Biochemist: The target is a DUF1071 domain-containing protein from Cyanobacteriota, possibly just one domain of it. The binder is a nanobody, and both chains are numbered sequentially, without antibody numbering.

Target: MKPPSYPGEWSLRQIQDVISRPLPDSMLKSRSQGGKEITYIAWFSVNMILDKYAPGWSWEISRLETTTERIFIVGRLSIPTTDGVVSRDATGTEQLDTKFSDPSSKAESMAFRRASARFGLGLHLYQ

Starting nanobody: EVQLVESGGGVVQPGGSLRLSCVASRITIRNRMMAWYRQTPGNQRDWLATISGVGLTVYADSVKGRFTVSRDNAKNTVYLQMNSLRPEDTALYYCRDTLYDYWGQGTLVTVSS

Modelled complex:
């Protein structure tokens, strides 16, 4: 199956059908949380998949705030389709703990992965 | 092919000011979340400030009130205005496109009395 050649060439369904497929291990990462191993998509892999199958996608941050303890991000992922541009929002957050020296990037990555999942990307990992 | 180039570093006395620039090429940063970091020898890079595509900003506590991040989308550039500089601000300063994980090569700031 050839990927779309230009923005809006594919319908939302065509995009979702392809990006919802199981991902190769090279696009995945793992971490331990609460004694359980959690498998998730490397956030740079999301960019590569969207570049290929959802050309013309855009990502905007509509909210970016901190408290003394946390950073909060709301982002919107927009994808051109045959039926127009489809947009879905997601949130991300991270502690400002000194153990995590890059809270802004981690919060963004969470929001971006969650928004991509709303389009079907990596759904098999989130049950 | 994508490049982020920091400039504006130099030597300044304590209490002084510097304005750093980060010029992007081969990528449009208009809608990108961009961030500034600094690194001293033997340490991890520390996050300093972040600016969203629409100009929303957040700062690390260590620089809040002294540093200001801004952008000029027409020039494809992000800035870091650093005021009230202290010797502990001496570091190599980097900008980053956090979405694609592009980094610049850094610009050196030295604050010496």
């Amino acid at each position: 199956m050839k990927p779309p050649s230009y923005p809006g060439e594919w319908s939302l369904r065509q995009i979702q059908d392809v990006i919802s497929r199981p991902l190769p291990d090279s696009m995945l990462k793992s971490r331990s949380q609460g004694g359980k191993e959690i498998t998730y998509i490397a956030w740079f892999s999301v960019n590569m998949i969207l570049d290929k199958y959802a050309p013309g996608w855009s990502w905007e941050i509509s909210r970016l705030e901190t408290t003394t303890e946390r950073i909060f991000i709301v982002g919107r992922l927009s994808i051109p389709t045959t039926d127009g541009v489809v947009s879905r929002d997601a949130t991300g957050t991270e502690q400002l703990d000194t153990k995590f020296s890059d809270p802004s990037s981690k919060a963004e990555s969470m929001a971006f992965r969650r928004a991509s999942a709303r389009f079907g990307l990596g759904l098999h990992l989130y049950q | 092919e994508v490049q982020l180039v920091e400039s504006g570093g130099g030597v300044v006395q304590p209490g002084g000011s510097l304005r750093l620039s980060c010029v992007a090429s081969r990528i449009t940063i208009r809608n990108r979340m961009m961030a500034w970091y600094r690194q001293t020898p033997g340490n991890q890079r520390d996050w300093l400030a972040t600016i969203s595509g629409v100009g929303l900003t957040v700062y690390a506590d260590s620089v809040k009130g002294r540093f200001t991040v801004s952008r000029d989308n027409a020039k494809n550039t992000v800035y870091l205005q650093m005021n009230s500089l202290r010797p502990e601000d001496t570091a190599l300063y980097y900008c980053r496109d956090t979405l694609y994980d592009y980094w610049g090569q850094g610009t050196l700031v030295t604050v010496s009395s």

Where is the site?

Structural biologist: It spans helical residues such as W43, S104 and E108, strand residues from W59 to L64, and a loop carrying D102. All structures and outcomes here are computed predictions, not measurements. The starting nanobody is our current lead, and each mutant is made from the lead and compared with it.

Biochemist: The binder's T50, in CDR2, touches and hydrogen-bonds to target S104. Is the mutant with T to N at position 50 predicted to bind more strongly?

Structural biologist: No, it appears comparable. Asparagine keeps the hydrogen bond with less packing, so a small polar side chain may be enough. We keep threonine.

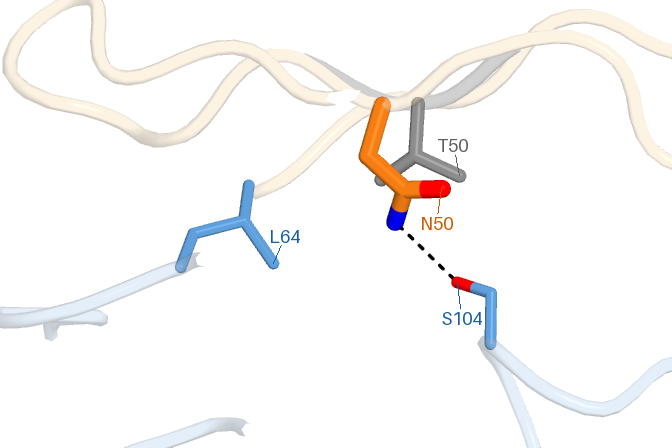
T to N at position 50 near target L64 and S104, with the old side chain gray, the new one orange and target residues blue. Here and below, any dashes link polar atoms that lie close in one sampled model; a bond that most other predictions lack is treated as absent in the text.

Biochemist: L56, also in CDR2, lies against target R63 and L64. Would you expect L to I at position 56 to loosen the hold?

Structural biologist: Yes, the predicted hold loosens. Isoleucine keeps L64 but loses R63, perhaps because it branches closer to the backbone. Among other shifts, binder Y100 loses its hydrogen bond to target D51.

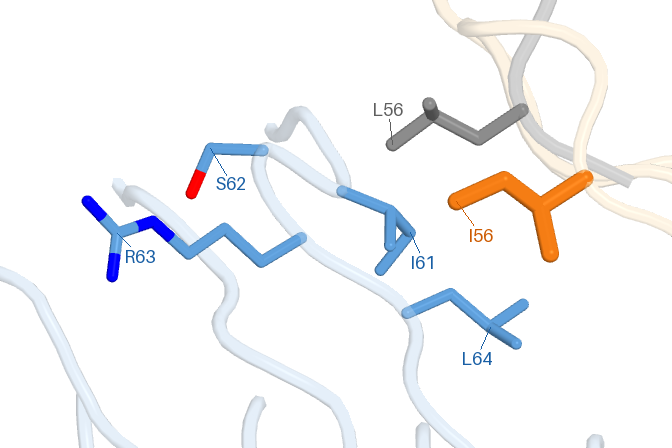
L to I at position 56, with target I61, S62, R63 and L64.

Biochemist: S52 in CDR2 rests on target I61. Does S to D at position 52 compromise predicted binding relative to the current lead?

Structural biologist: Yes, severely. No reliable binding arrangement emerges, so I can't describe new contacts. A carboxylate beside the nonpolar I61 would probably shed water without finding a compensating partner.

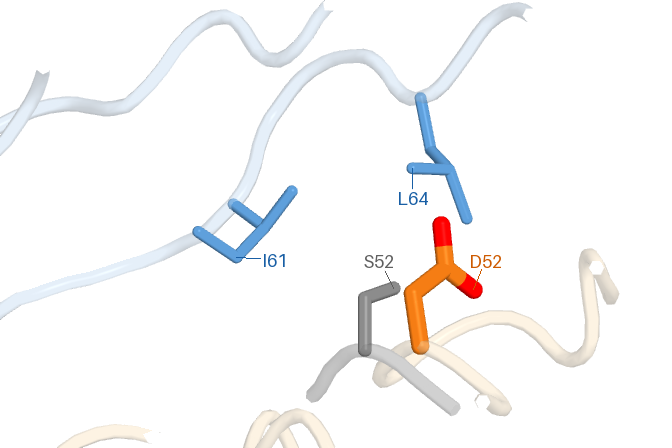
S to D at position 52, with target I61 and L64.

Biochemist: At that same serine beside I61, how would you classify the predicted effect of S to E at position 52 on binding: increased, decreased or unchanged?

Structural biologist: Greatly decreased, again without a trustworthy pose. The longer reach doesn't rescue the acid. Charge, bulk or both could be responsible.

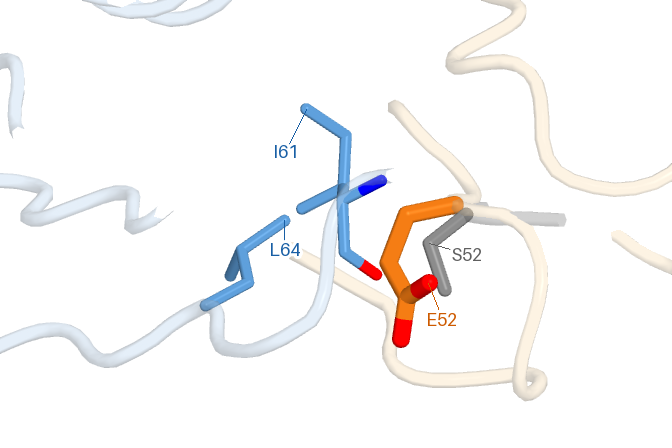
S to E at position 52, with target I61 and L64.

Biochemist: Back to T50 and its hydrogen bond to target S104. Which way does T to I at position 50 shift predicted affinity?

Structural biologist: Sharply downward, and the nanobody's placement becomes uncertain. Isoleucine branches like threonine, but it is larger and has no polar group to offer S104. Both differences plausibly count against it.

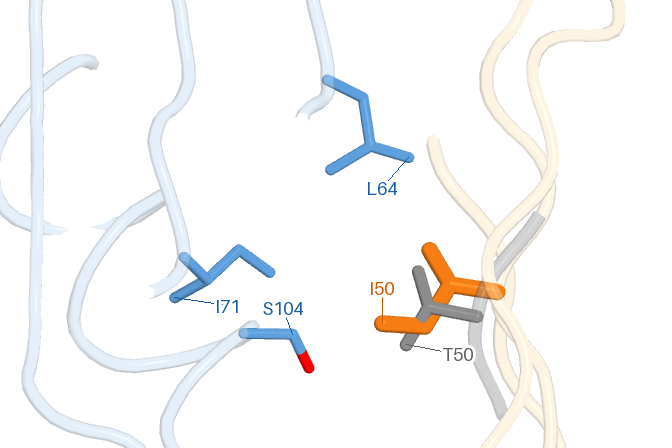
T to I at position 50, with target L64, I71 and S104.

Biochemist: N31 in CDR1 only grazes target W59. What's your verdict on N to V at position 31: a help, a hindrance or neither?

Structural biologist: Neither, in the prediction. Valine is just as marginal against W59, so this position seems too peripheral for the added hydrophobicity to matter. Asparagine stays.

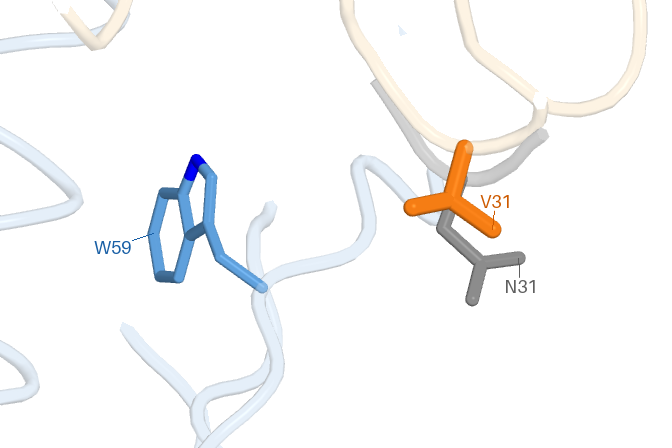
N to V at position 31, with target W59.

Biochemist: In CDR3, T98 hydrogen-bonds to target E108. Is the mutant with T to L at position 98 predicted to bind more strongly?

Structural biologist: No, it appears to bind more weakly. Leucine settles against target S104 and S105, but the E108 bond is gone, as is the one from binder Y100 to target D51. The new packing apparently can't make up for a hydroxyl that partners a carboxylate.

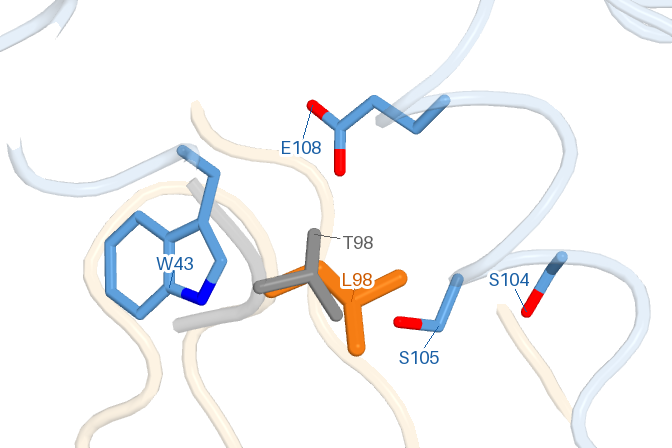
T to L at position 98, with target W43, S104, S105 and E108.

Biochemist: R96 in CDR3 forms a salt bridge with target D102 and a hydrogen bond with S105. Would you expect R to D at position 96 to loosen the hold?

Structural biologist: Yes, the predicted hold loosens drastically, leaving no dependable pose. Aspartate removes the positive partner of D102 and would put a negative charge near it, likely turning attraction into repulsion.

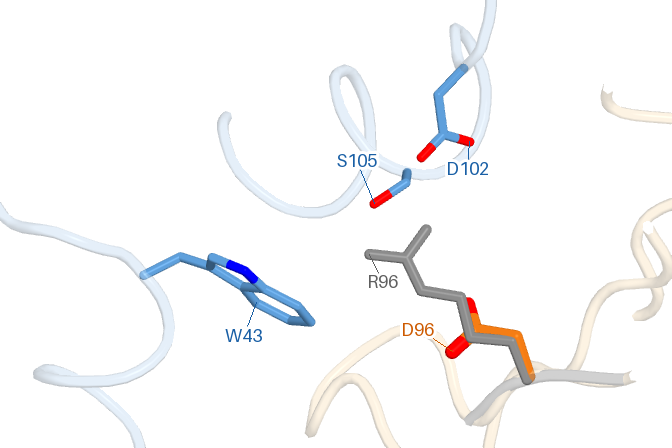
R to D at position 96, laid onto the earlier design's pose, with target W43, D102 and S105.

Biochemist: The current lead still has serine against target I61. Does S to L at position 52 compromise predicted binding?

Structural biologist: Yes, badly, and no convincing complex forms in the model. Leucine is uncharged, so charge alone can't explain this position. I infer that space is tight, though losing the hydroxyl may matter too.

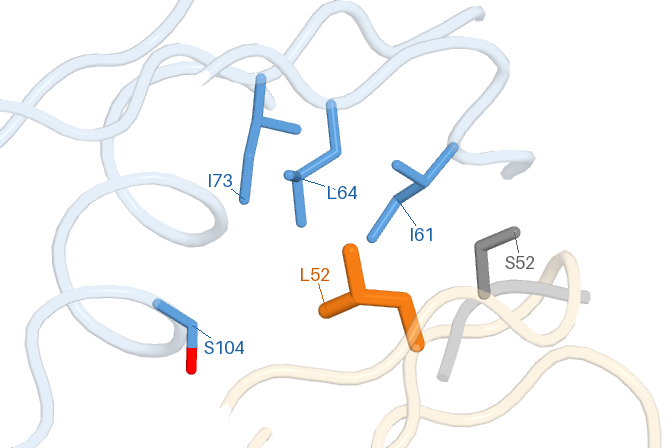
S to L at position 52, with target I61, L64, I73 and S104.

Biochemist: Take R96 again, with its links to target D102 and S105. With R to M at position 96, is predicted binding increased, decreased or unchanged?

Structural biologist: Decreased, though less than with aspartate. Methionine only brushes those two residues. CDR3 finds new backbone hydrogen bonds to target S105 and E108, while binder L99 loses target N47 and W57. Length alone seems insufficient without arginine's charged, hydrogen-bonding tip.

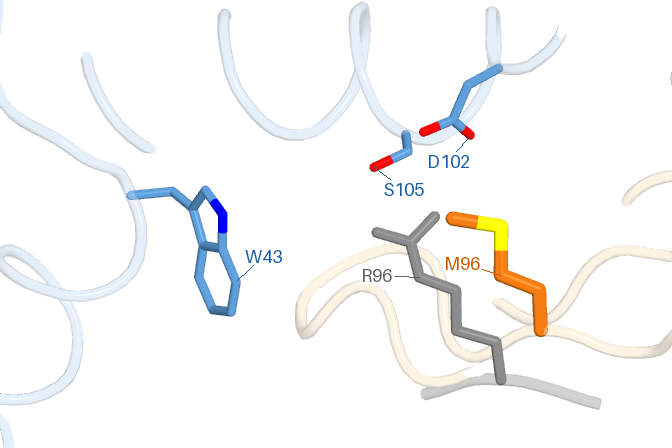
R to M at position 96, with target W43, D102 and S105.

Biochemist: Consider L56, lying on target R63 and L64. Which way does L to F at position 56 move predicted affinity?

Structural biologist: Neither way; it is likely unchanged. Phenylalanine keeps both contacts, whereas isoleucine keeps only L64. That suggests reaching both matters more than exact shape. Leucine stays.

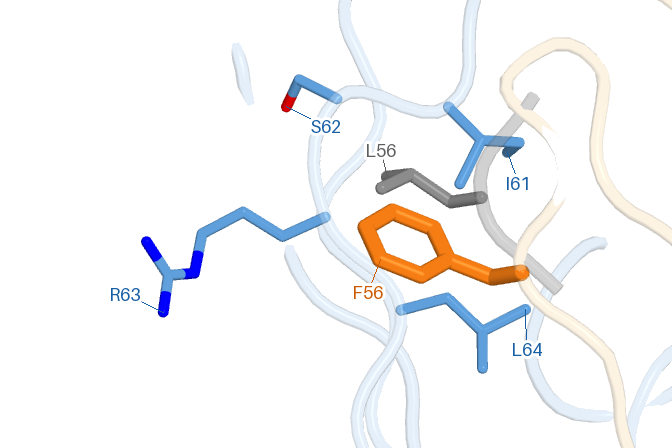
L to F at position 56, with target I61, S62, R63 and L64.

Biochemist: L99 in CDR3 nestles among target W57, W59 and F112, and its backbone hydrogen-bonds to N47. Is L to F at position 99 a help, a hindrance or neither?

Structural biologist: A predicted hindrance. The ring keeps all three aromatic neighbours and adds target E108, but the N47 bond disappears, along with the bond from binder Y100 to target D51. The pocket may fit leucine closely enough that a ring displaces the loop.

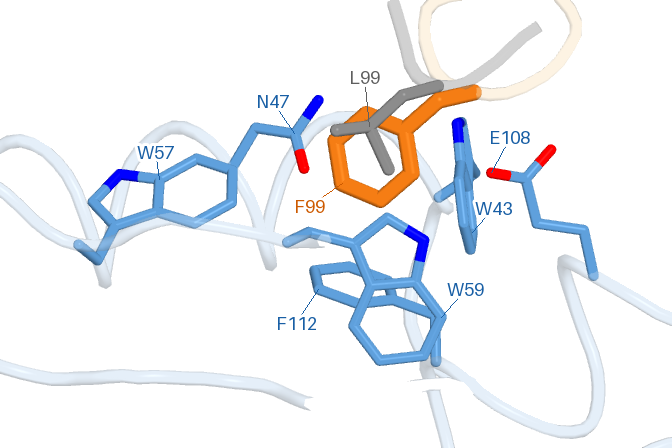
L to F at position 99, with target W43, N47, W57, W59, E108 and F112.

Biochemist: V54 in CDR2 makes only glancing contact with target I61. Is the mutant with V to R at position 54 predicted to bind more strongly?

Structural biologist: Yes, it appears to. Arginine lies along target E60 and S62 and forms a salt bridge with E60. A long, positive side chain probably pays off by reaching an acid that valine leaves unused. This mutant becomes the current lead.

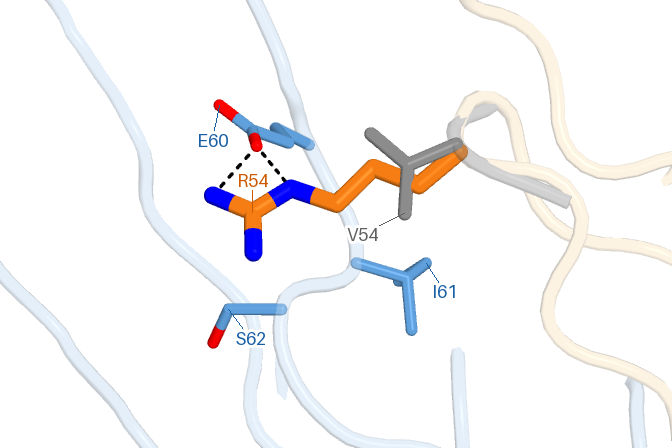
V to R at position 54, with target E60, I61 and S62.

Biochemist: With R54 in place, S52 still sits on target I61. Would you expect S to T at position 52 to loosen the hold?

Structural biologist: No, the predicted hold tightens. Threonine touches the same I61, and binder W47 and V58 actually lose some packing, so the contacts don't explain the gain. Perhaps one extra methyl fills a small gap while preserving the hydroxyl, where aspartate, glutamate and leucine fit poorly. The current lead now carries T52 and R54.

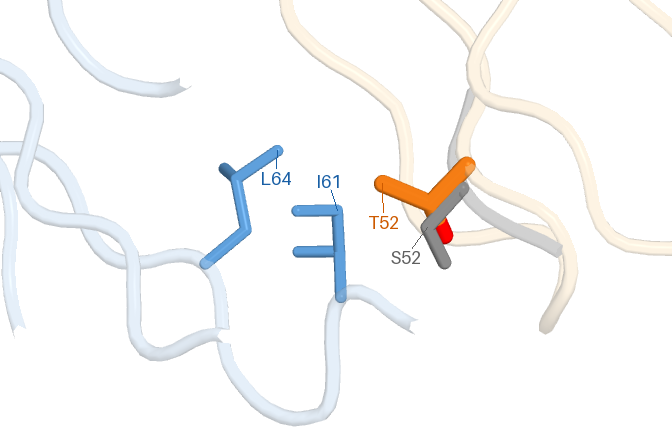
S to T at position 52, with target I61 and L64.

Biochemist: R54 pairs with target E60 and touches S62. Does R to K at position 54 compromise predicted binding relative to the current lead?

Structural biologist: No, it roughly matches it. Lysine keeps the salt bridge without the S62 contact, which points to the positive charge as the useful feature. Arginine is retained.

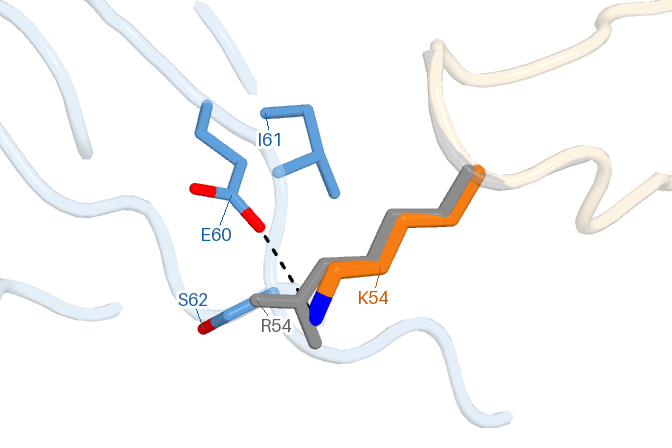
R to K at position 54, with target E60, I61 and S62.

Biochemist: T50 still hydrogen-bonds to target S104. How would you classify the predicted effect of T to Q at position 50 on binding?

Structural biologist: Greatly decreased. Yet glutamine keeps that bond and adds contact with target L64, so the contacts alone don't account for it. Since asparagine is tolerated and isoleucine isn't, I suspect the position needs both polarity and a short side chain.

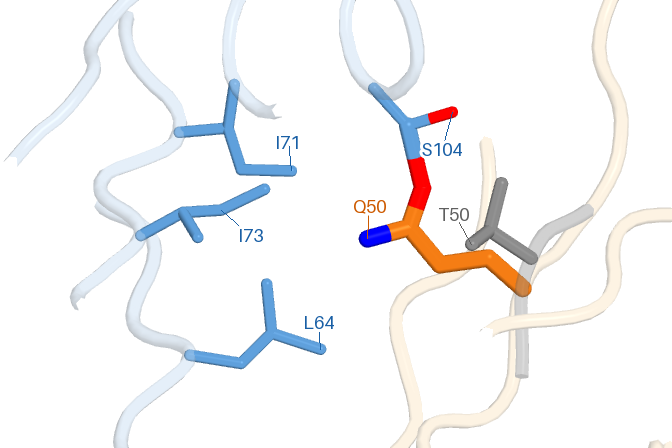
T to Q at position 50, with target L64, I71, I73 and S104.

Biochemist: L99 remains among target W57, W59 and F112, with its backbone bonded to N47. Which way does L to M at position 99 shift predicted affinity?

Structural biologist: Downward. Methionine preserves all those contacts and also reaches target E108, so no missing contact explains the drop. Taken with phenylalanine, it suggests that leucine's compact, branched shape suits this pocket better than either a ring or a flexible chain.

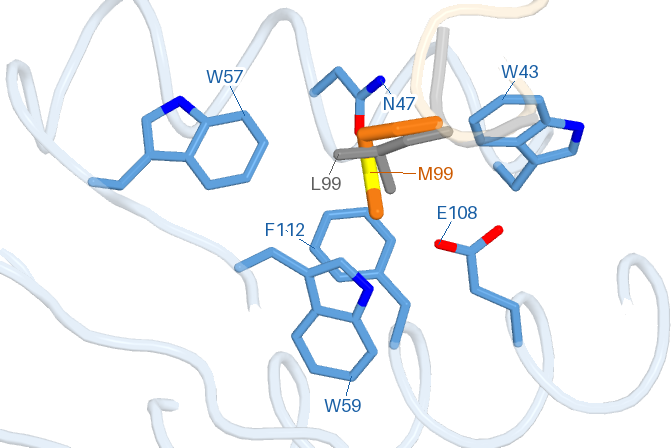
L to M at position 99, with target W43, N47, W57, W59, E108 and F112.

Biochemist: Which design comes out best overall?

Structural biologist: The one with two replacements, V to R at position 54 and S to T at position 52. It is predicted to bind far better than the starting nanobody, and its interface is modelled with confidence.

Final nanobody: EVQLVESGGGVVQPGGSLRLSCVASRITIRNRMMAWYRQTPGNQRDWLATITGRGLTVYADSVKGRFTVSRDNAKNTVYLQMNSLRPEDTALYYCRDTLYDYWGQGTLVTVSS

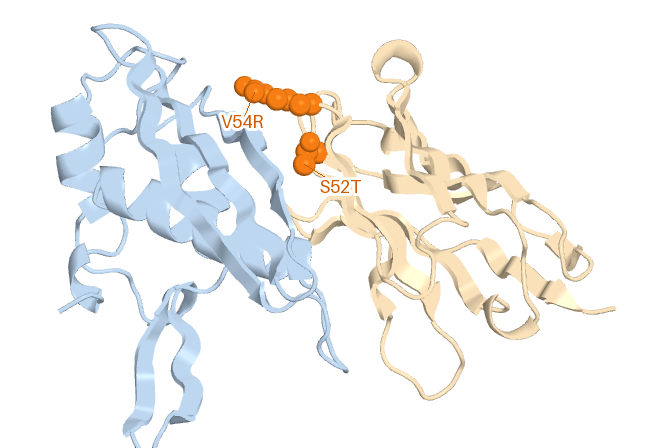
The whole final complex, with the target pale blue, the binder pale orange and side chains that differ from the start as orange spheres.

Biochemist: So what does this target want from a binder?

Structural biologist: The predictions favor partners for its acidic residues: binder R96 for target D102, arginine or lysine at 54 for E60, and the hydroxyl of T98 for E108. They also favor well-fitted packing, with leucine at 99 among target W57, W59 and F112, and leucine or phenylalanine at 56 across R63 and L64. Two positions appear to need small, neutral, polar side chains: threonine or asparagine at 50 against target S104, and preferably threonine at 52 against I61.

Binder M33, Y37, W47, V58, Y100 and D101 also make contacts, but their preferences are untested. The predictions argue against acids or leucine at 52, isoleucine or glutamine at 50, isoleucine at 56, removing the charge at 96 or the hydroxyl at 98, and phenylalanine or methionine at 99. Extra contacts alone are a poor guide here, since several replacements add them and still lower predicted binding.